The target is a cysteine hydrolase family protein from Pseudomonadota: MSKALLVVDMQAGLFLTPPEPWRAGQVLERINRLADRARSAGVPVIYVQHDGEPGSELEPGCIGWQLHPGLERTGNDWVVRKTACDAFFETELKATLEKLYVTDLVVTGYATEFCVDTSIRRAASEGFNVILASDAHTTRDRPHQRAEAIVAHHNWVWGEFIQPRNPMRLQQAEEIHF

The starting design is a 76-residue minibinder: GEEEEDRRYREGFERLIERLRRLLENKGLSKEEKKKGRIKTEEEYIELVDQISVKKRKNFFKDMREIMRLAKELRQ

The two are predicted to dock like this:
């Protein structure tokens, strides 16, 4: 059983352009601690970086597109670029995970109800064992709901999610072992 | 030492903020001039954040949020 840590869309524009995501600083800290523990155990750390449309805040090369400056990354970490909410869609993610013999994904990042939700459902359907770091993903307030409620609701949905043979698991970041 | 690093950081931050303000204030810039300004902004941002000691600065993330706020205004 081999794990990888997946860090979805932790980018400067998404986290530092006001208003900031719910508990942005705490989520960043938890991700950095998870990444440090993963590396100490020889577990791959994979950052997913979203390429936005020309003119957008996440246009490749723009300051908002850059990975969050507070992320504690190393030269041995992986970076996978994507253009859709689904981190597997037309990316090297699946091939990278297969090359590394990964079966279990610990998933963190932004945004709970978009790229995180889409990517974990895709990962589960691809046969990966998905472990959600329940307190290491976040979002912003949306037109119909506050960010905190969105996070809580999605953690609940994922814990109830029907996936035979590889059901999703939730754990707080501090309790995750590599 | 640390005093020199603080001065370099503050000078870099102030230069970047001034560049962003000038780009926002100048409604007469051509499309090419705006593109060049954005490219220079990106270069200066990367230089600023690559200073590992500055991430421990008291106001580092506050400063980053101001940079991003101005960059957002510029994209409008």
């Amino acid at each position: 059983m081999s794990k990888a840590l997946l860090v979805v869309d932790m980018q400067a524009g998404l986290f530092l352009t006001p208003p900031e995501p719910w508990r942005a600083g705490q989520v960043l800290e938890r991700i950095n601690r998870l990444a440090d523990r993963a590396r100490s155990a020889g577990v791959p750390v994979i950052y997913v970086q979203h390429d936005g449309e020309p003119g957008s805040e996440l246009e490749p090369g723009c300051i908002g597109w850059q990975l969050h400056p507070g992320l504690e990354r190393t030269g041995n970490d992986w970076v996978v670029r994507k253009t859709a909410c689904d981190a597997f869609f037309e990316t090297e993610l699946k091939a990278t995970l297969e090359k590394l013999y990964v079966t279990d994904l610990v998933v963190t990042g932004y945004a709970t109800e978009f790229c995180v939700d889409t990517s974990i459902r895709r990962a589960a359907s691809e046969g990966f064992n998905v472990i959600l770091a329940s307190d290491a993903h976040t979002t912003r307030d949306r037109p119909h709901q506050r960010a905190e409620a969105i996070v809580a609701h999605h953690n609940w949905v994922w814990g109830e999610f029907i996936q035979p043979r590889n059901p999703m698991r939730l754990q707080q970041a501090e309790e995750i072992h590599f | 030492g640390e005093e020199e690093e603080d001065r370099r950081y503050r000078e870099g931050f102030e230069r970047l903020i001034e560049r962003l303000r000038r780009l926002l204030e100048n409604k007469g810039l051509s499309k090419e001039e705006k593109k060049k300004g954005r490219i220079k902004t990106e270069e200066e941002y990367i230089e600023l954040v690559d200073q590992i000691s500055v991430k421990k600065r008291k106001n580092f993330f506050k400063d980053m949020r101001e940079i991003m706020r101005l960059a957002k205004e510029l994209r409008q």

The site on the target includes helical residues Ala12, Leu16, Ile63 and Gly64, and loop residues Thr17, Pro18, Glu57 and Pro69. The binder meets it with its second and third helices. All structures and outcomes here are computed predictions, unverified by experiment.

The first candidate makes two changes in the binder's third helix, Met64→Leu and Met68→Arg. Both methionines touch target Leu16, and Met68 also reaches Ala12, Thr17 and Ile63. The variant's predicted grip loosens sharply, with no reliable docking. Forcing a charge into this largely nonpolar patch is a likely cause, though Leu64 may contribute.

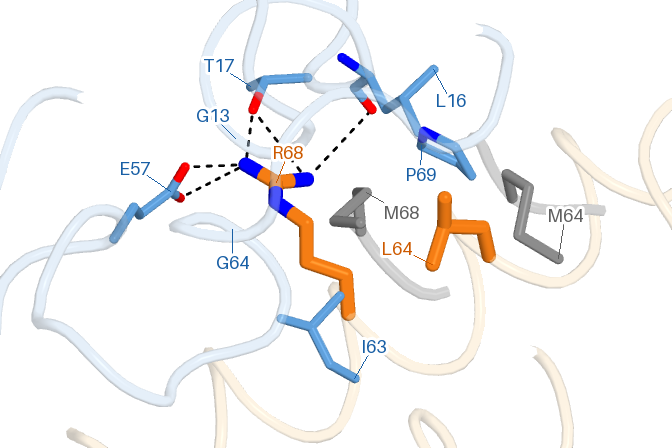
Met68→Arg and Met64→Leu near target Leu16 and Ile63, with old side chains gray, new ones orange and target residues blue. Only one of the repeated predictions is pictured each time, with dashes for its possible hydrogen bonds; the text follows the consensus of the predictions, so the two can differ.

Phe61→Tyr alters a third-helix ring lying against target His68 and Gly70. The model suggests that affinity falls. Tyrosine keeps His68 but trades Gly70 for Leu16, and binder Arg75 loses its salt bridge to target Glu57. The added hydroxyl may fit poorly here.

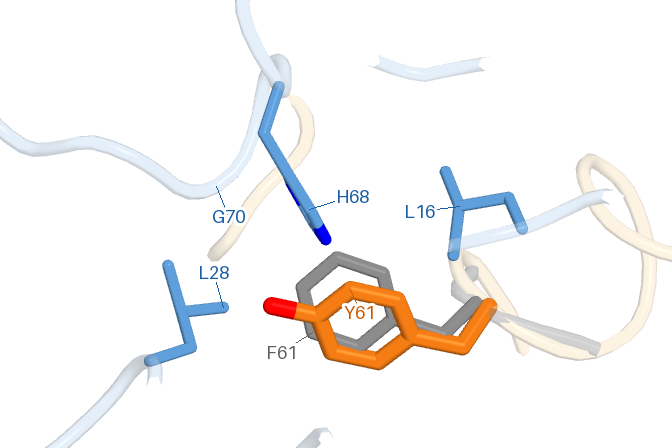
Phe61→Tyr with target Leu16, Leu28, His68 and Gly70.

Ile39→Tyr changes a second-helix residue with no lasting target contact, while Met68→Phe revisits the methionine on the nonpolar patch. The predicted consequence is strengthened binding, and this becomes the running best. Tyr39 hydrogen-bonds to target Glu59 and touches Cys62. Phe68 keeps the methionine's partners and adds Gly13 and Gly64, whose lack of side chains plausibly lets a flat ring lie close. Binder Glu42 also gains a hydrogen bond to the backbone of target Ile63. Either change could be responsible.

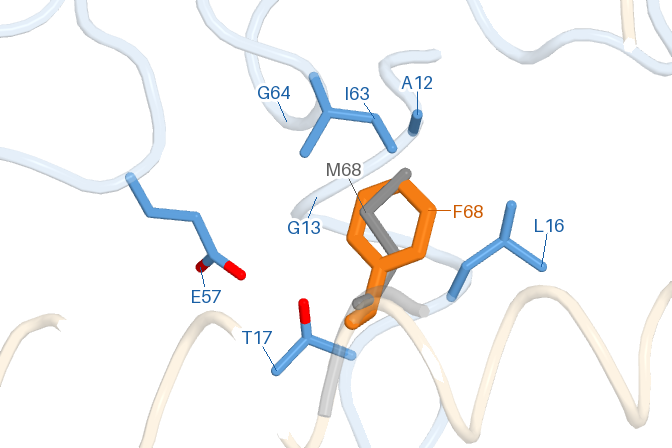
Met68→Phe with target Ala12, Gly13, Leu16, Ile63 and Gly64.

Tyr39→Phe removes the hydroxyl from the residue bonded to target Glu59, and Arg75→Tyr replaces the third-helix arginine resting on target Glu57. All told, the variant is expected to bind far more weakly, and its placement is uncertain. Either lost polar group could matter.

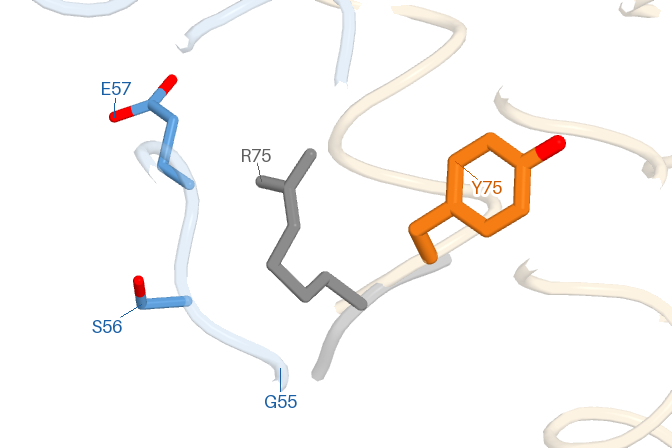
Arg75→Tyr, overlaid on the earlier pose, near target Ser56 and Glu57.

Arg75→Phe changes that same neighbor of target Glu57 by itself. The modelled grip loosens drastically, leaving no dependable pose. This change alone is thus enough to disrupt the interface, probably because a neutral ring cannot complement an acidic side chain.

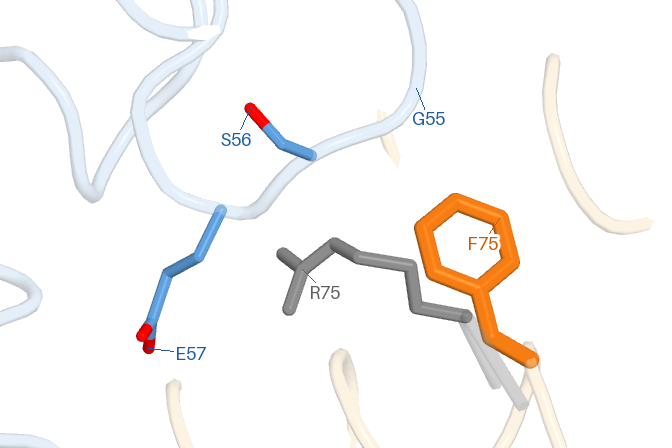
Arg75→Phe, overlaid on the earlier pose, near target Ser56 and Glu57.

Lys56→Asn and Arg69→Ala both fall in the third helix, where Lys56 has no stable target contact and Arg69 only grazes target Pro18. The model suggests higher affinity, so both enter the running best. Ala69 settles against Pro18, while Asn56 still has no steady partner. A small side chain may suit the proline better, but the two effects cannot be separated.

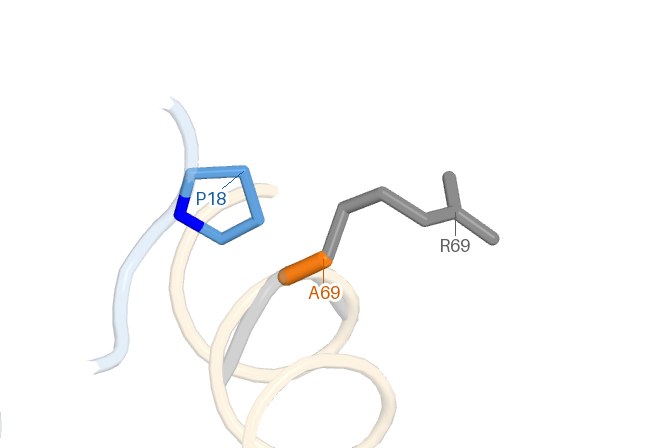
Arg69→Ala beside target Pro18.

Glu42→Met replaces the second-helix residue that touches target Ile63 and hydrogen-bonds to its backbone. The computed consequence is greatly weakened binding. Methionine still touches Ile63 but loses the bond, and binder Tyr39 parts from target Glu59 and Cys62. Nonpolar contact apparently cannot substitute for the glutamate's carboxylate.

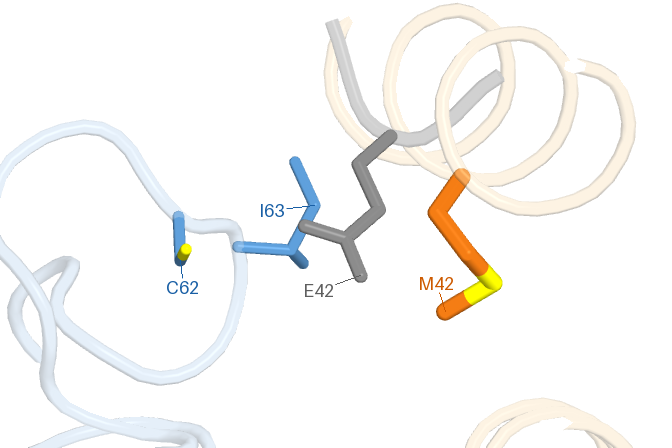
Glu42→Met beside target Cys62 and Ile63.

Glu42→Asp shortens that hydrogen-bonding side chain, and Ala71→Leu enlarges a third-helix residue that just brushes target Ile63. Overall, predicted binding is much weaker. Both new residues touch Ile63, but the binder shifts and the backbone bond disappears. Aspartate may be too short, leucine too bulky, or both.

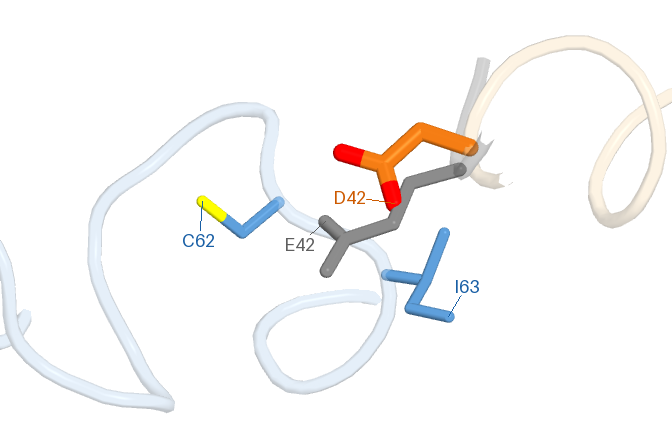
Glu42→Asp beside target Cys62 and Ile63.

Met64→Phe and Phe68→Met swap the residue lying on target Leu16 and Pro69 with the ring covering the Ala12 patch. The predicted grip loosens. Phe64 adds target Ala12 and Ile63 to its partners, but Met68 gives up Gly13 and Thr17. The ring seems more useful at binder position 68.

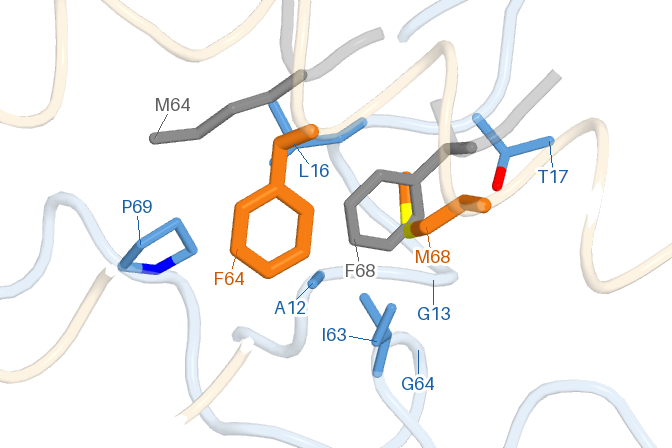
Phe68→Met and Met64→Phe with target Ala12, Gly13, Leu16, Ile63 and Pro69.

Arg57→Tyr changes a third-helix residue that lies on target Pro69 and hydrogen-bonds to its backbone. It comes with Arg75→Val, at the residue now touching target Ser56 and Glu57. The model suggests far lower affinity and gives no trustworthy complex. Losing Arg75 could suffice, so the effect of Tyr57 is unclear.

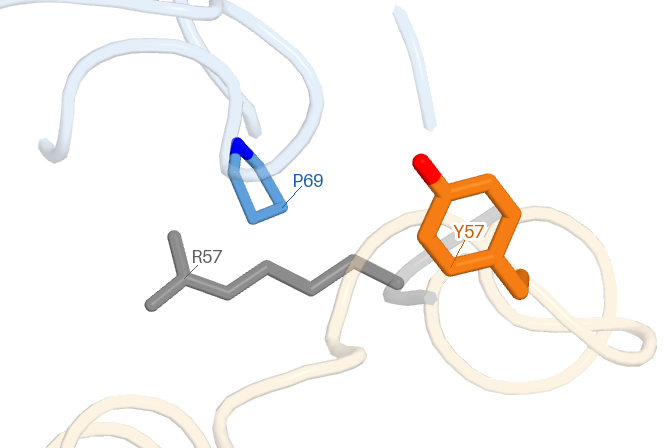
Arg57→Tyr, overlaid on the earlier pose, beside target Pro69.

Val54→Thr makes a third-helix contact with target Glu72 more polar. Phe61→Tyr accompanies it, at a ring that now touches target Leu16, Leu28, His68 and Gly70. The expected consequence is severely weakened binding, without a convincing pose. This agrees with the earlier cost of Tyr61, although threonine may add to it.

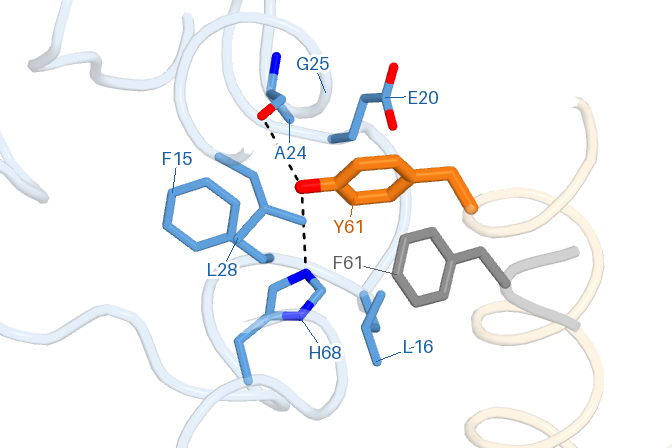
Phe61→Tyr with target Leu16, Leu28 and His68.

Glu42→Lys reverses the charge of the residue bonded to target Ile63, and Arg75→Met removes the charge beside target Glu57. Taken together, they are predicted to weaken binding greatly, and the docking is unreliable. Lysine cannot accept a hydrogen bond as glutamate does, and methionine likely offers length without arginine's attraction.

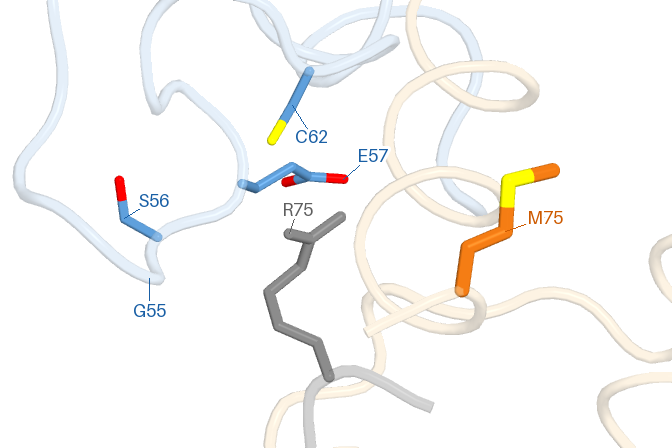
Arg75→Met, overlaid on the earlier pose, near target Ser56 and Glu57.

Arg57→Leu and Arg75→Glu replace the arginines on target Pro69 and Glu57, respectively. The computed grip loosens dramatically, and no clear binding mode emerges. Leucine's side chain cannot hydrogen-bond, and Glu75 would probably repel the target's glutamate.

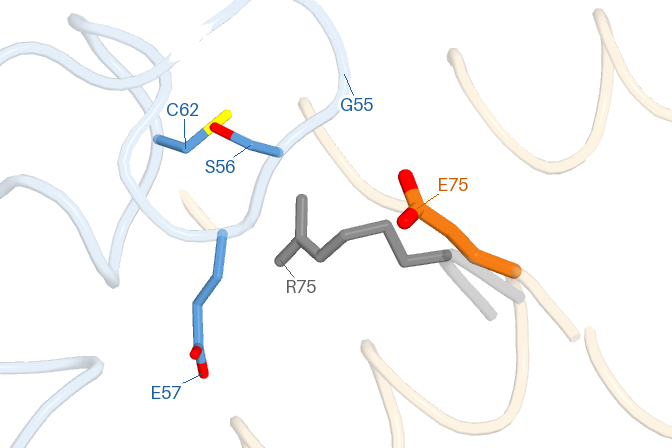
Arg75→Glu, overlaid on the earlier pose, near target Ser56 and Glu57.

Arg57→Ile and Arg75→Asn alter those same two contacts with target Pro69 and Glu57. The model puts affinity far lower and cannot place the binder with assurance. Asparagine is polar but short and neutral, which suggests that polarity alone may not suffice there, though Ile57 clouds the comparison.

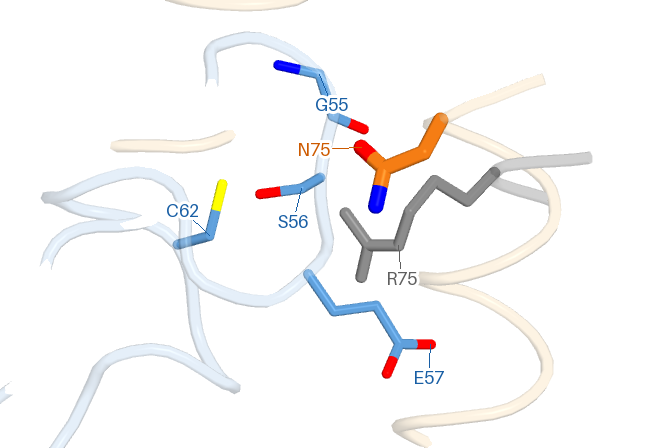
Arg75→Asn near target Ser56 and Glu57.

Phe61→Ile replaces the ring between target Leu28 and His68, and Arg75→Leu again changes the neighbor of target Glu57. The predicted consequence is much weaker binding with an uncertain pose. Isoleucine may cover less surface than the ring, but the missing arginine could explain the result by itself.

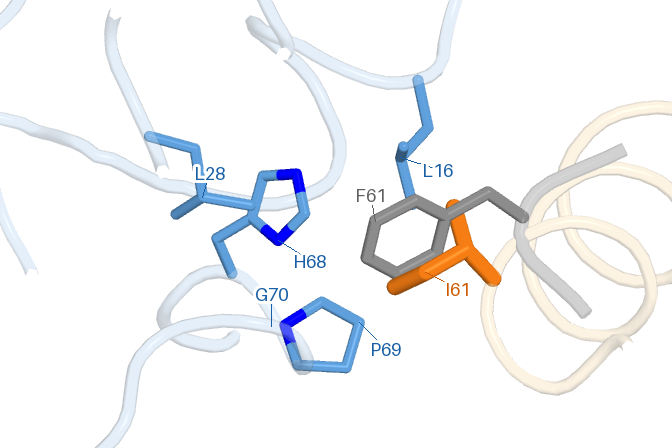
Phe61→Ile with target Leu16, Leu28, His68 and Gly70.

Glu42→Ile changes the hydrogen-bond partner of target Ile63, while Phe68→Tyr adds a hydroxyl to the ring over target Ala12, Gly13 and Leu16. All told, the variant is modelled to bind far more weakly, with no credible placement. Isoleucine cannot make the glutamate's bond, and the hydroxyl may crowd the patch.

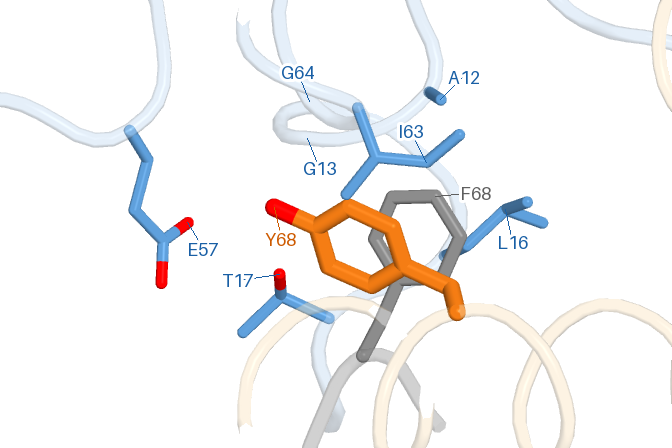
Phe68→Tyr with target Ala12, Gly13, Leu16 and Ile63.

Ile46→Asp puts a charge on a second-helix residue touching target Ile63 and Gln66. The predicted grip neither tightens nor loosens appreciably, and the running best keeps isoleucine. Asp46 hydrogen-bonds to Gln66, and binder Tyr45 and Phe68 gain contacts, perhaps offsetting the loss of the hydrogen bonds from binder Tyr39 and Glu42. The Glu42 bond is therefore not indispensable in every setting.

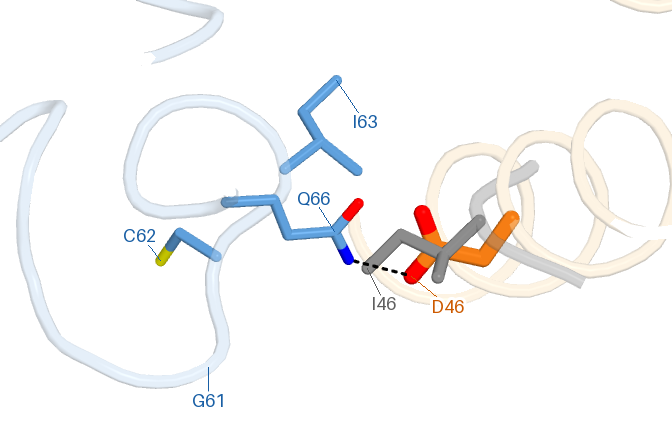
Ile46→Asp near target Ile63 and Gln66.

Ala71→Val modestly enlarges the alanine at the edge of target Ile63. The model suggests higher affinity, and the change joins the running best. Val71 rests against Ile63, binder Tyr45 also reaches it, and binder Phe68 regains target Gly64. Valine probably fills a small gap without displacing its neighbors.

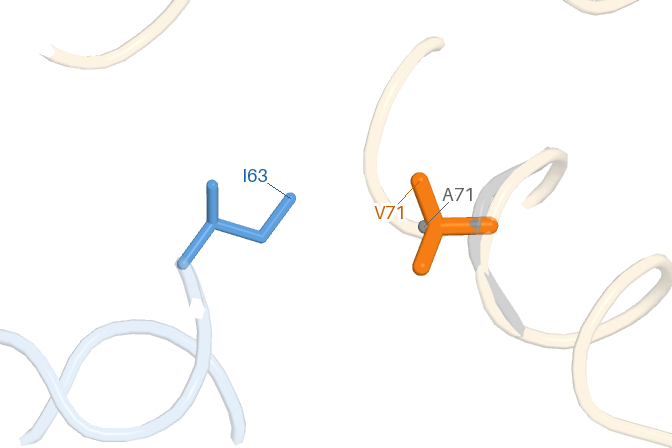
Ala71→Val beside target Ile63.

The best design overall, predicted to bind far better than the start and with a confidently modelled interface, carries Ile39→Tyr, Lys56→Asn, Met68→Phe, Arg69→Ala and Ala71→Val: GEEEEDRRYREGFERLIERLRRLLENKGLSKEEKKKGRYKTEEEYIELVDQISVKNRKNFFKDMREIFALVKELRQ

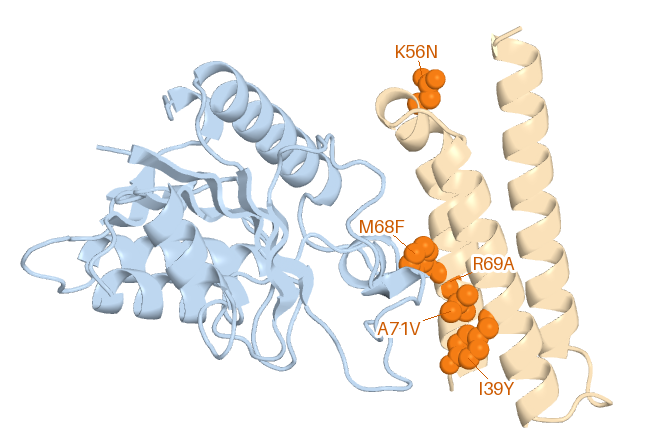
The final complex, with the target pale blue, the binder pale orange and side chains that differ from the start as orange spheres.

The predictions favor a close nonpolar fit around target Leu16 and Ile63. In the binder, that means phenylalanine at 68, methionine at 64 and valine at 71, with another phenylalanine at 61 against target Leu28 and His68. Alanine at binder position 69 appears to suit target Pro18. The contributions of Tyr39 and Asn56 are unresolved, since neither was introduced alone and neither holds a steady target contact in the final model.

Around this core, the predictions favor long charged side chains on the binder: Arg75 beside target Glu57, and Glu42 reaching the backbone of target Ile63. Every candidate replacing either fares far worse. Binder Arg57, bonded to the backbone of target Pro69, seems worth keeping, although it is only ever changed together with Arg75. Binder position 46 tolerates aspartate as well as isoleucine. The predictions argue against tyrosine at 61 and, less firmly, against arginine or tyrosine at 68 or moving that ring to 64.